# Designing a nanobody against a phage tail assembly protein

The target is a phage tail assembly protein from Neisseriaceae, or possibly one domain of it. Its site is mostly helical and mixes hydrophobic side chains with arginines and glutamates.

Target sequence: MAQNEAQKLQENLGVNKVIELFCPVVLADGTRLESVTMRRAKVGDLRAVSHFEGEAAQEIAMLARLCRLVPEDLEDLDLCDYRQLQEFFRTCTEPPVAAGR

Starting nanobody (VHH): EVQLVESGGGLVQPGGSLRLSCAASGSTSFTVEKAWYRQAPGKGRELVAGILLGGFTYYADSVKGRFTISRDNAKNTLYLQMNSLRPEDTAVYYCAFQIYDAATNTLDLYWGQGTLVTVSS

The predicted pose of the binder on its target:
């Protein structure tokens, strides 16, 4: 109840985004993933992924963190869905209120 | 410490092409975003195109299909290929890098000084 109310408030403020996958995947544990919920990136996330070698590894680690998944889960996504995650990450350098203008 | 220097601007006829370059010097090891902005006389600065950390590119609607952003990480250089130029593309073009500095735990935005592009017959 309180957890659901907090989630709804965060979605209304643009803090989290639910992204529907065009091409759902089955994860290694057998779970069918049809959508992902992404949170906005913070400076701590940049610190956590800054030690990976190479921009591709840094990006996939970043996106996985924001989805609360592991990099291996994202490696199985269709490129069109990976692109949706990239677009959300792009907006994280802008204020969430500015994104609604 | 980080310095961005644009080049390649100039006077060109409508329908012509130009290639802009942005050479970066200093510590740019964790660049989150690289982008081109422009500012026309009497207007605000607007996004033209950008490249995100993993190579994802994006464009303003007004330039999509005509402009191509690219990078050469080995040369630490960002490019903008501008084709089918129109008078309304006349502006000062700026490159901008968003760089994470792990030592200070800061995300810093750096701007170049700009290069003028004039599209006129």

Residues are numbered sequentially along each chain, without an antibody scheme. No experiment stands behind these structures or binding outcomes; all are computed predictions. Each trial is compared with the parent sequence, the best design so far.

## 1. E33Q

Q: Does the E33Q variant gain or lose predicted affinity compared with the parent sequence?

A: Neither; predicted affinity is about the same, so the parent sequence stays. The binder's Glu33, in CDR1, only grazes target Thr93. Glutamine forms a hydrogen bond to it, without evident benefit.

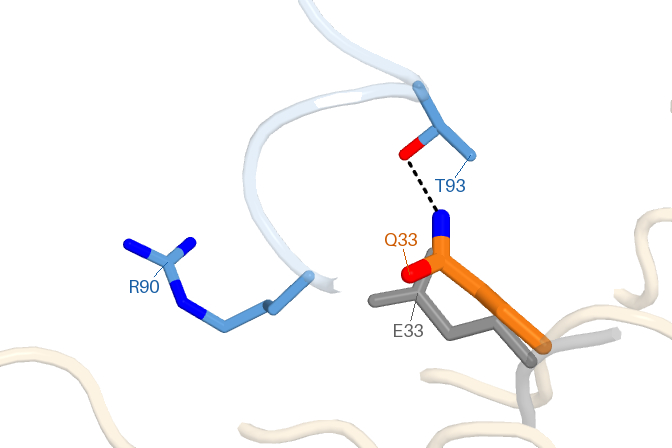
E33Q near target Arg90 and Thr93, with the old side chain gray, the new one orange and target residues blue. These views use one predicted model apiece and draw its polar contacts as dashes; the text goes by what most predictions agree on, which may be fewer bonds.

## 2. F30A

Q: In the model, does F30A tighten or loosen the complex?

A: It loosens the modelled complex greatly and is dropped. Phe30 in CDR1 rests against target Leu46, Val49, Ser50 and Gln58. With alanine, no reliable pose emerges, probably because a methyl group cannot cover this partly hydrophobic patch.

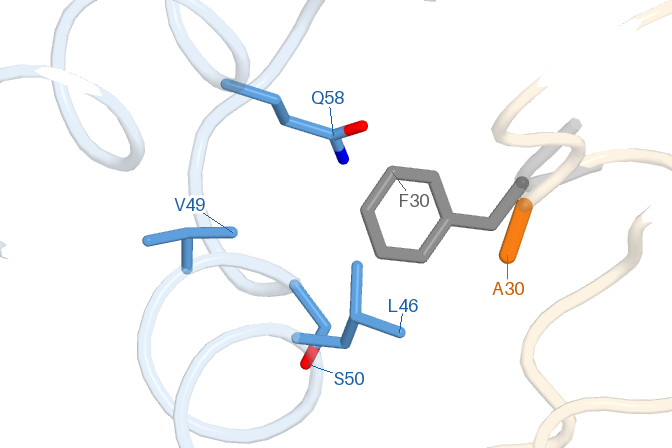
F30A beside target Leu46, Val49, Ser50 and Gln58.

## 3. L52Y

Q: Does L52Y strengthen predicted binding?

A: Yes, predicted binding strengthens, and Tyr52 joins the parent sequence. Leucine at this CDR2 position contacts target Phe89 and Arg90. Tyrosine keeps only Arg90, and binder Leu53 leaves target Glu55. A flat ring may suit arginine's long, positively charged side chain well enough to outweigh these losses.

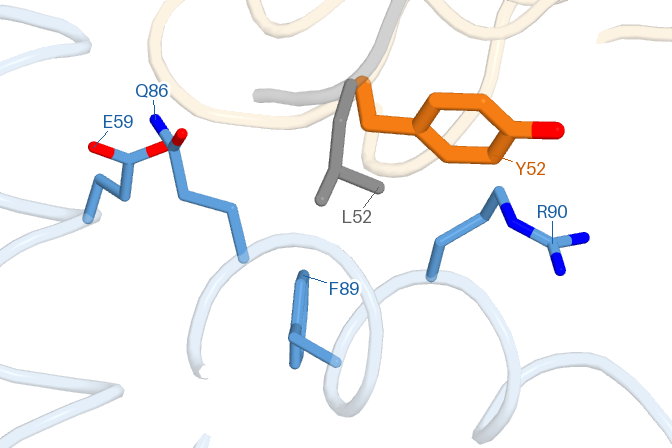
L52Y with target Glu59, Gln86, Phe89 and Arg90.

## 4. F30S

Q: Does F30S reduce the binder's predicted hold on the target?

A: Yes, the predicted hold falls sharply, so Phe30 stays. Without that ring against target Leu46, Val49, Ser50 and Gln58, the binder cannot be placed confidently. Small, polar serine seems a poor cover for this patch.

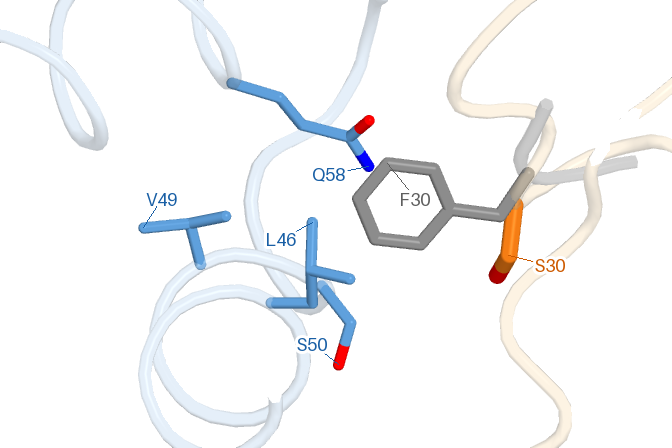
F30S beside target Leu46, Val49, Ser50 and Gln58.

## 5. Y58S

Q: Is Y58S bad news for predicted binding?

A: Yes, predicted binding weakens, and the substitution is discarded. Tyr58 in CDR2 lies against target Arg90, whereas serine merely brushes Arg90 and Glu87. It is probably too short to replace the ring's packing.

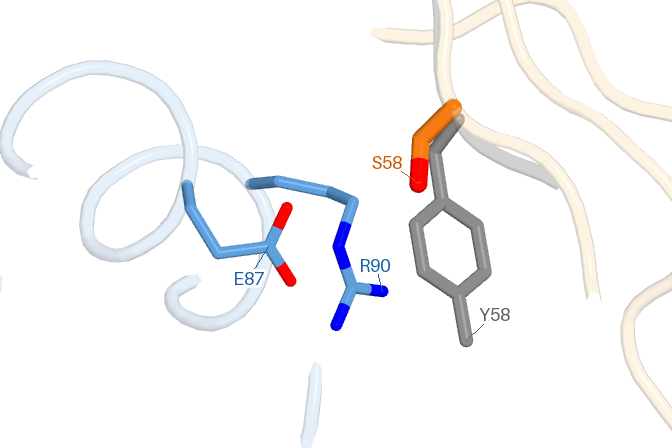
Y58S near target Glu87 and Arg90.

## 6. F30S and Y58F

Q: What is the predicted consequence of F30S with Y58F for target engagement?

A: Probably much weaker engagement; neither is kept. Binder Ser30 makes no lasting contact where phenylalanine packed. Binder Phe58 still meets target Arg90, and binder Tyr100 gains target Val43. Since F30S alone is very damaging, it likely explains the loss.

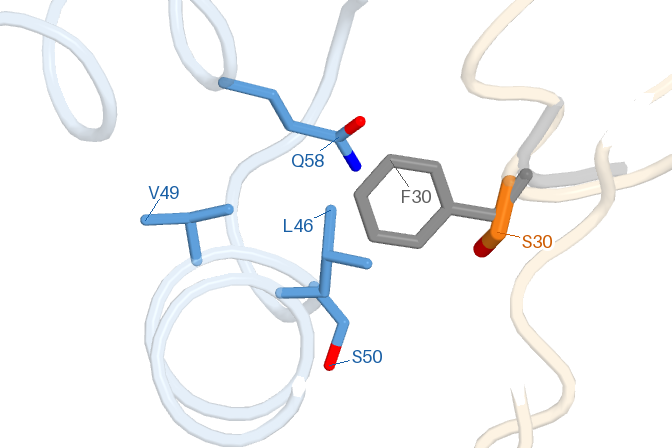
F30S with target Leu46, Val49, Ser50 and Gln58.

## 7. Y58T and Y100M

Q: Does the variant with Y58T and Y100M gain or lose predicted affinity?

A: It loses much predicted affinity and is dropped. In the parent sequence, Tyr58 contacts target Arg90, while Tyr100 in CDR3 covers target Leu46, Arg47 and Ser50. Removing both rings leaves no dependable pose, and their separate shares of the loss are unknown.

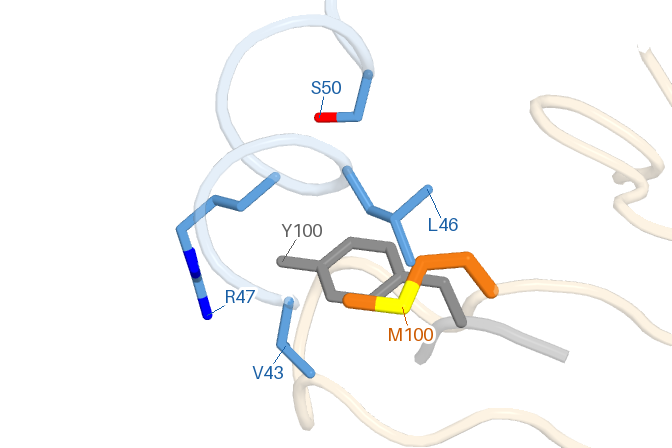
Y100M beside target Val43, Leu46, Arg47 and Ser50.

## 8. Y52L and Q98L

Q: In the model, do Y52L and Q98L tighten or loosen the complex?

A: They loosen the modelled complex, so the parent sequence stands. Binder Leu52 regains target Phe89 alongside Arg90, and binder Leu53 regains target Glu55. Position 98 in CDR3 only skims target Thr93 with either side chain. Undoing trial 3 plausibly explains the decline, though Q98L may contribute.

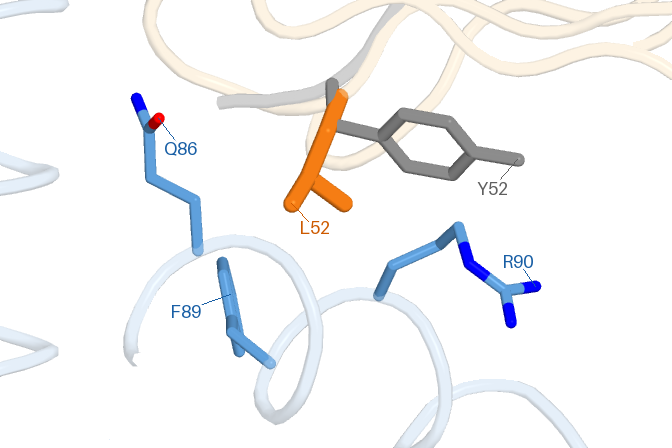
Y52L near target Gln86, Phe89 and Arg90.

## 9. Y58W and Y100Q

Q: Do Y58W and Y100Q strengthen predicted binding?

A: No, predicted binding gets far weaker, and both are discarded. The binder's tyrosine contacts with target Arg90 and with Leu46, Arg47 and Ser50 give way to an uncertain pose. Tryptophan's bulk, glutamine's lack of a ring, or both could be responsible.

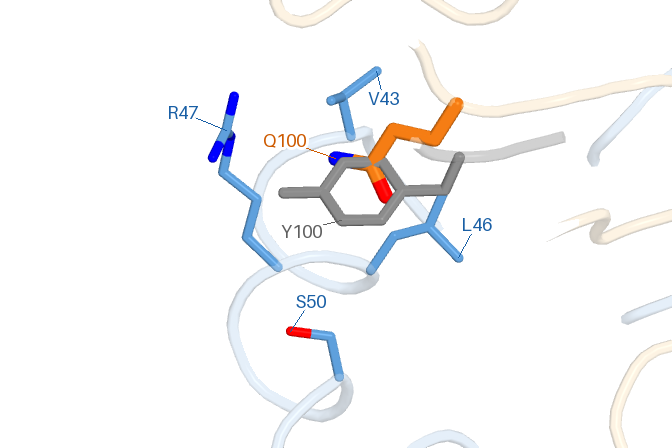
Y100Q beside target Val43, Leu46, Arg47 and Ser50.

## 10. Y100W

Q: Does Y100W reduce how well the binder is expected to hold on?

A: Yes, the expected hold is greatly reduced, so Tyr100 stays. Tyrosine fits against target Leu46, Arg47 and Ser50, but tryptophan yields no trustworthy pose. Being aromatic is apparently not enough here; size, shape or the hydroxyl may matter.

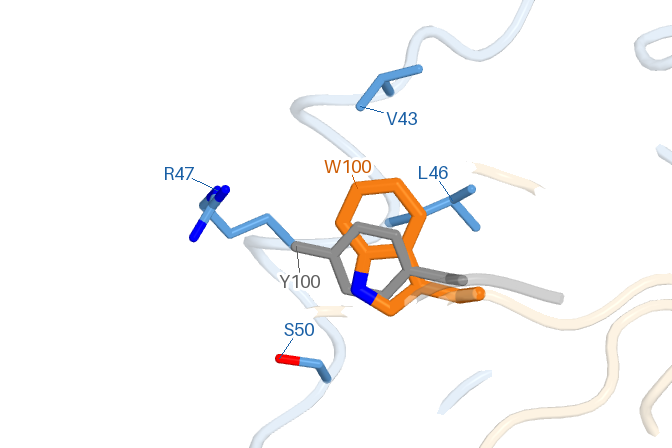
Y100W with target Val43, Leu46, Arg47 and Ser50.

## 11. E33K

Q: Is E33K bad news for predicted binding?

A: No, it is very good news in the model, and Lys33 enters the parent sequence. Where glutamate hardly reached target Thr93, lysine packs against it, hydrogen-bonds to its backbone and forms a salt bridge with Glu94 in the target's loop. Binder framework residue Tyr37 also gains a hydrogen bond to that glutamate. Binder Tyr52 reaches target Thr93, and the backbone of binder Gly54 hydrogen-bonds to target Glu55.

Neutral glutamine changed little in trial 1, so the gain probably comes from lysine's positive charge and reach more than from removing a negative charge.

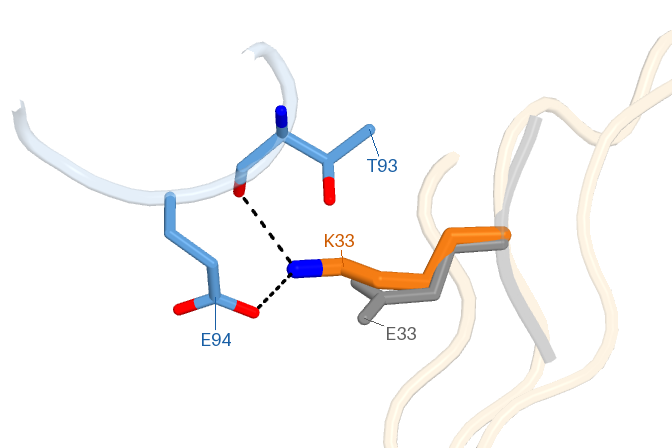
E33K near target Thr93 and Glu94.

## 12. K33I and Y52L

Q: What do K33I and Y52L mean for predicted target engagement?

A: Probably far weaker engagement; both are dropped. Binder Ile33 still touches target Thr93 but cannot make lysine's hydrogen bond or salt bridge. Binder Leu52 keeps target Arg90 and trades Thr93 for Gln86 and Phe89. Elsewhere in the binder, Tyr37 loses target Glu94, Val32 loses target Phe89, and Leu53 shifts from target Glu59 to Glu55. Both substitutions likely contribute.

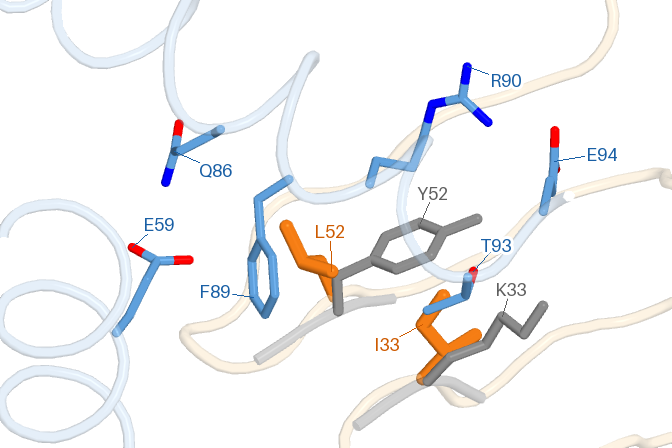
Y52L and K33I with target Gln86, Phe89, Arg90, Thr93 and Glu94.

## 13. G54D

Q: Does the G54D variant gain or lose predicted affinity?

A: Predicted affinity drops steeply, so Gly54 stays. This CDR2 glycine hydrogen-bonds through its backbone to target Glu55, whereas the aspartate variant has no convincing pose. The added acid may repel that glutamate, or the loop may not accommodate a side chain.

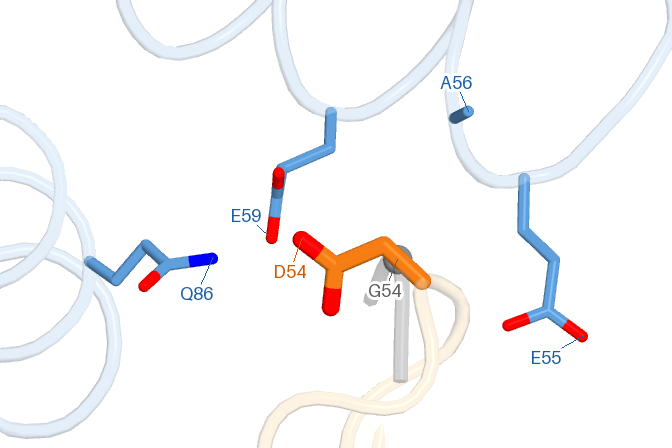
G54D, laid onto the parent sequence's pose, near target Glu55, Ala56, Glu59 and Gln86.

## 14. Y52F and F56Y

Q: In the model, do Y52F and F56Y tighten or loosen the complex?

A: Neither; the modelled complex is about as tight, and the parent sequence stays. Binder Phe52 preserves tyrosine's contacts with target Arg90 and Thr93. In CDR2, Tyr56 keeps phenylalanine's contacts with target Arg83, Gln86 and Glu87, adding Arg90 and a hydrogen bond to Glu87. The substitutions may each be neutral, or may cancel.

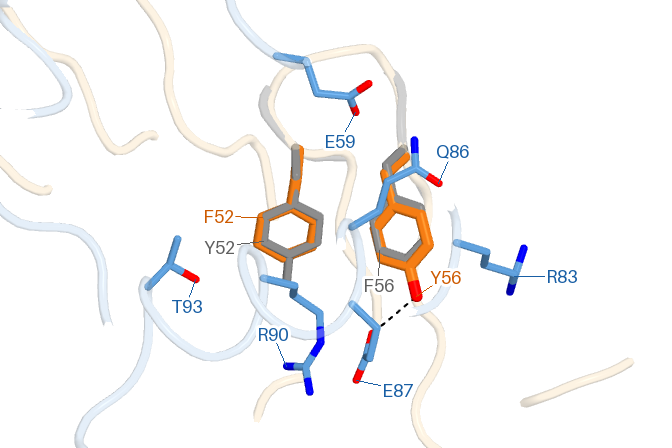
F56Y and Y52F with target Arg83, Gln86, Glu87, Arg90 and Thr93.

## 15. G55Y

Q: Does G55Y strengthen predicted binding?

A: No, predicted binding gets weaker, so glycine remains. Binder Gly55 in CDR2 scarcely meets target Glu55, while tyrosine presses against it and target Ala56. However, binder Gly54 loses its backbone hydrogen bond, and binder Leu53 trades target Gln58 for Met62. The added bulk seems to disturb the loop's fit.

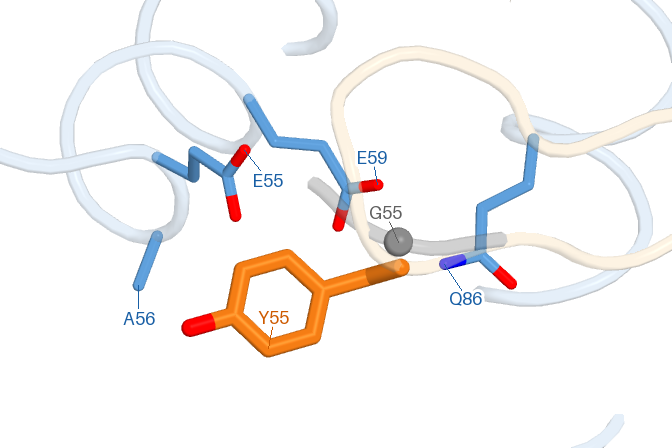
G55Y near target Glu55, Ala56, Glu59 and Gln86.

## 16. F30M and F56Y

Q: Do F30M and F56Y reduce the binder's predicted hold?

A: No, the predicted hold becomes firmer, and both are kept. Binder Met30 retains target Ser50 and Gln58 but gives up Leu46 and Val49. Binder Tyr56 again adds target Arg90 and a hydrogen bond to Glu87. Methionine may supply hydrophobic bulk that alanine and serine lack, but neither substitution is tested alone, so the credit belongs to the pair.

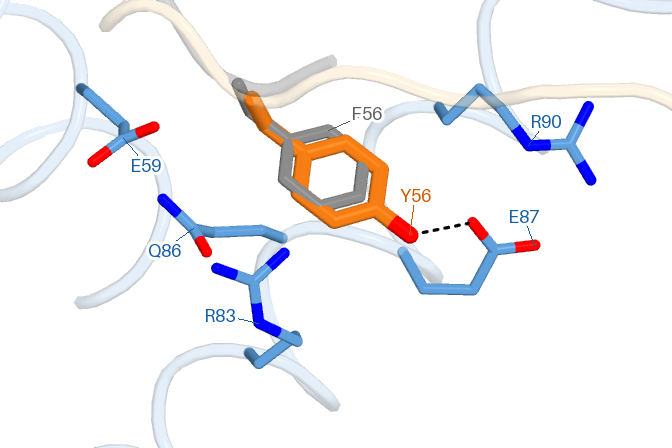
F56Y beside target Arg83, Gln86, Glu87 and Arg90.

## What does this target want from a binder?

The best design carries F30M, E33K, L52Y and F56Y. Its interface is confidently modelled, and it is predicted to bind far better than the start.

Final sequence: EVQLVESGGGLVQPGGSLRLSCAASGSTSMTVKKAWYRQAPGKGRELVAGIYLGGYTYYADSVKGRFTISRDNAKNTLYLQMNSLRPEDTAVYYCAFQIYDAATNTLDLYWGQGTLVTVSS

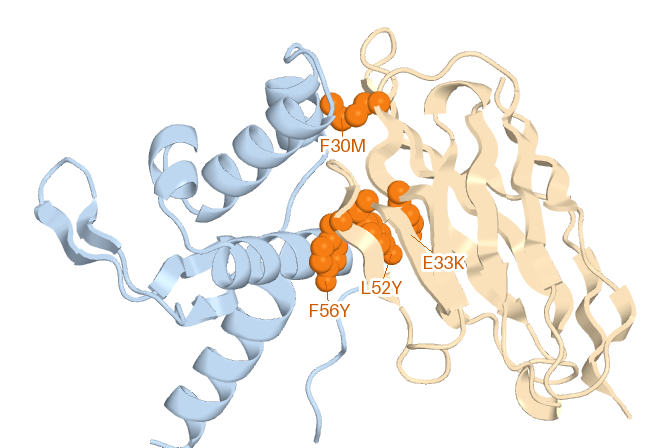
The final complex, with the target pale blue, the binder pale orange and side chains that differ from the start as orange spheres.

The predictions favor lysine at binder position 33, facing target Thr93 and Glu94. Around target Arg90 they favor aromatic rings at binder positions 52, 56 and 58, all tyrosines in the best design. Near target Ser50 they favor Tyr100 and a sizeable hydrophobic residue, phenylalanine or methionine, at binder position 30. The binder's Val32, Leu53 and Leu107 add packing, and its Tyr37 and Arg71 pair with target Glu94 and Glu55 respectively, though none of these is varied.

The predictions argue against small residues at binder position 30, serine at 58 and tryptophan at 100. They also favor keeping the binder's Gly54 and Gly55, avoiding an acid at the first and a bulky ring at the second.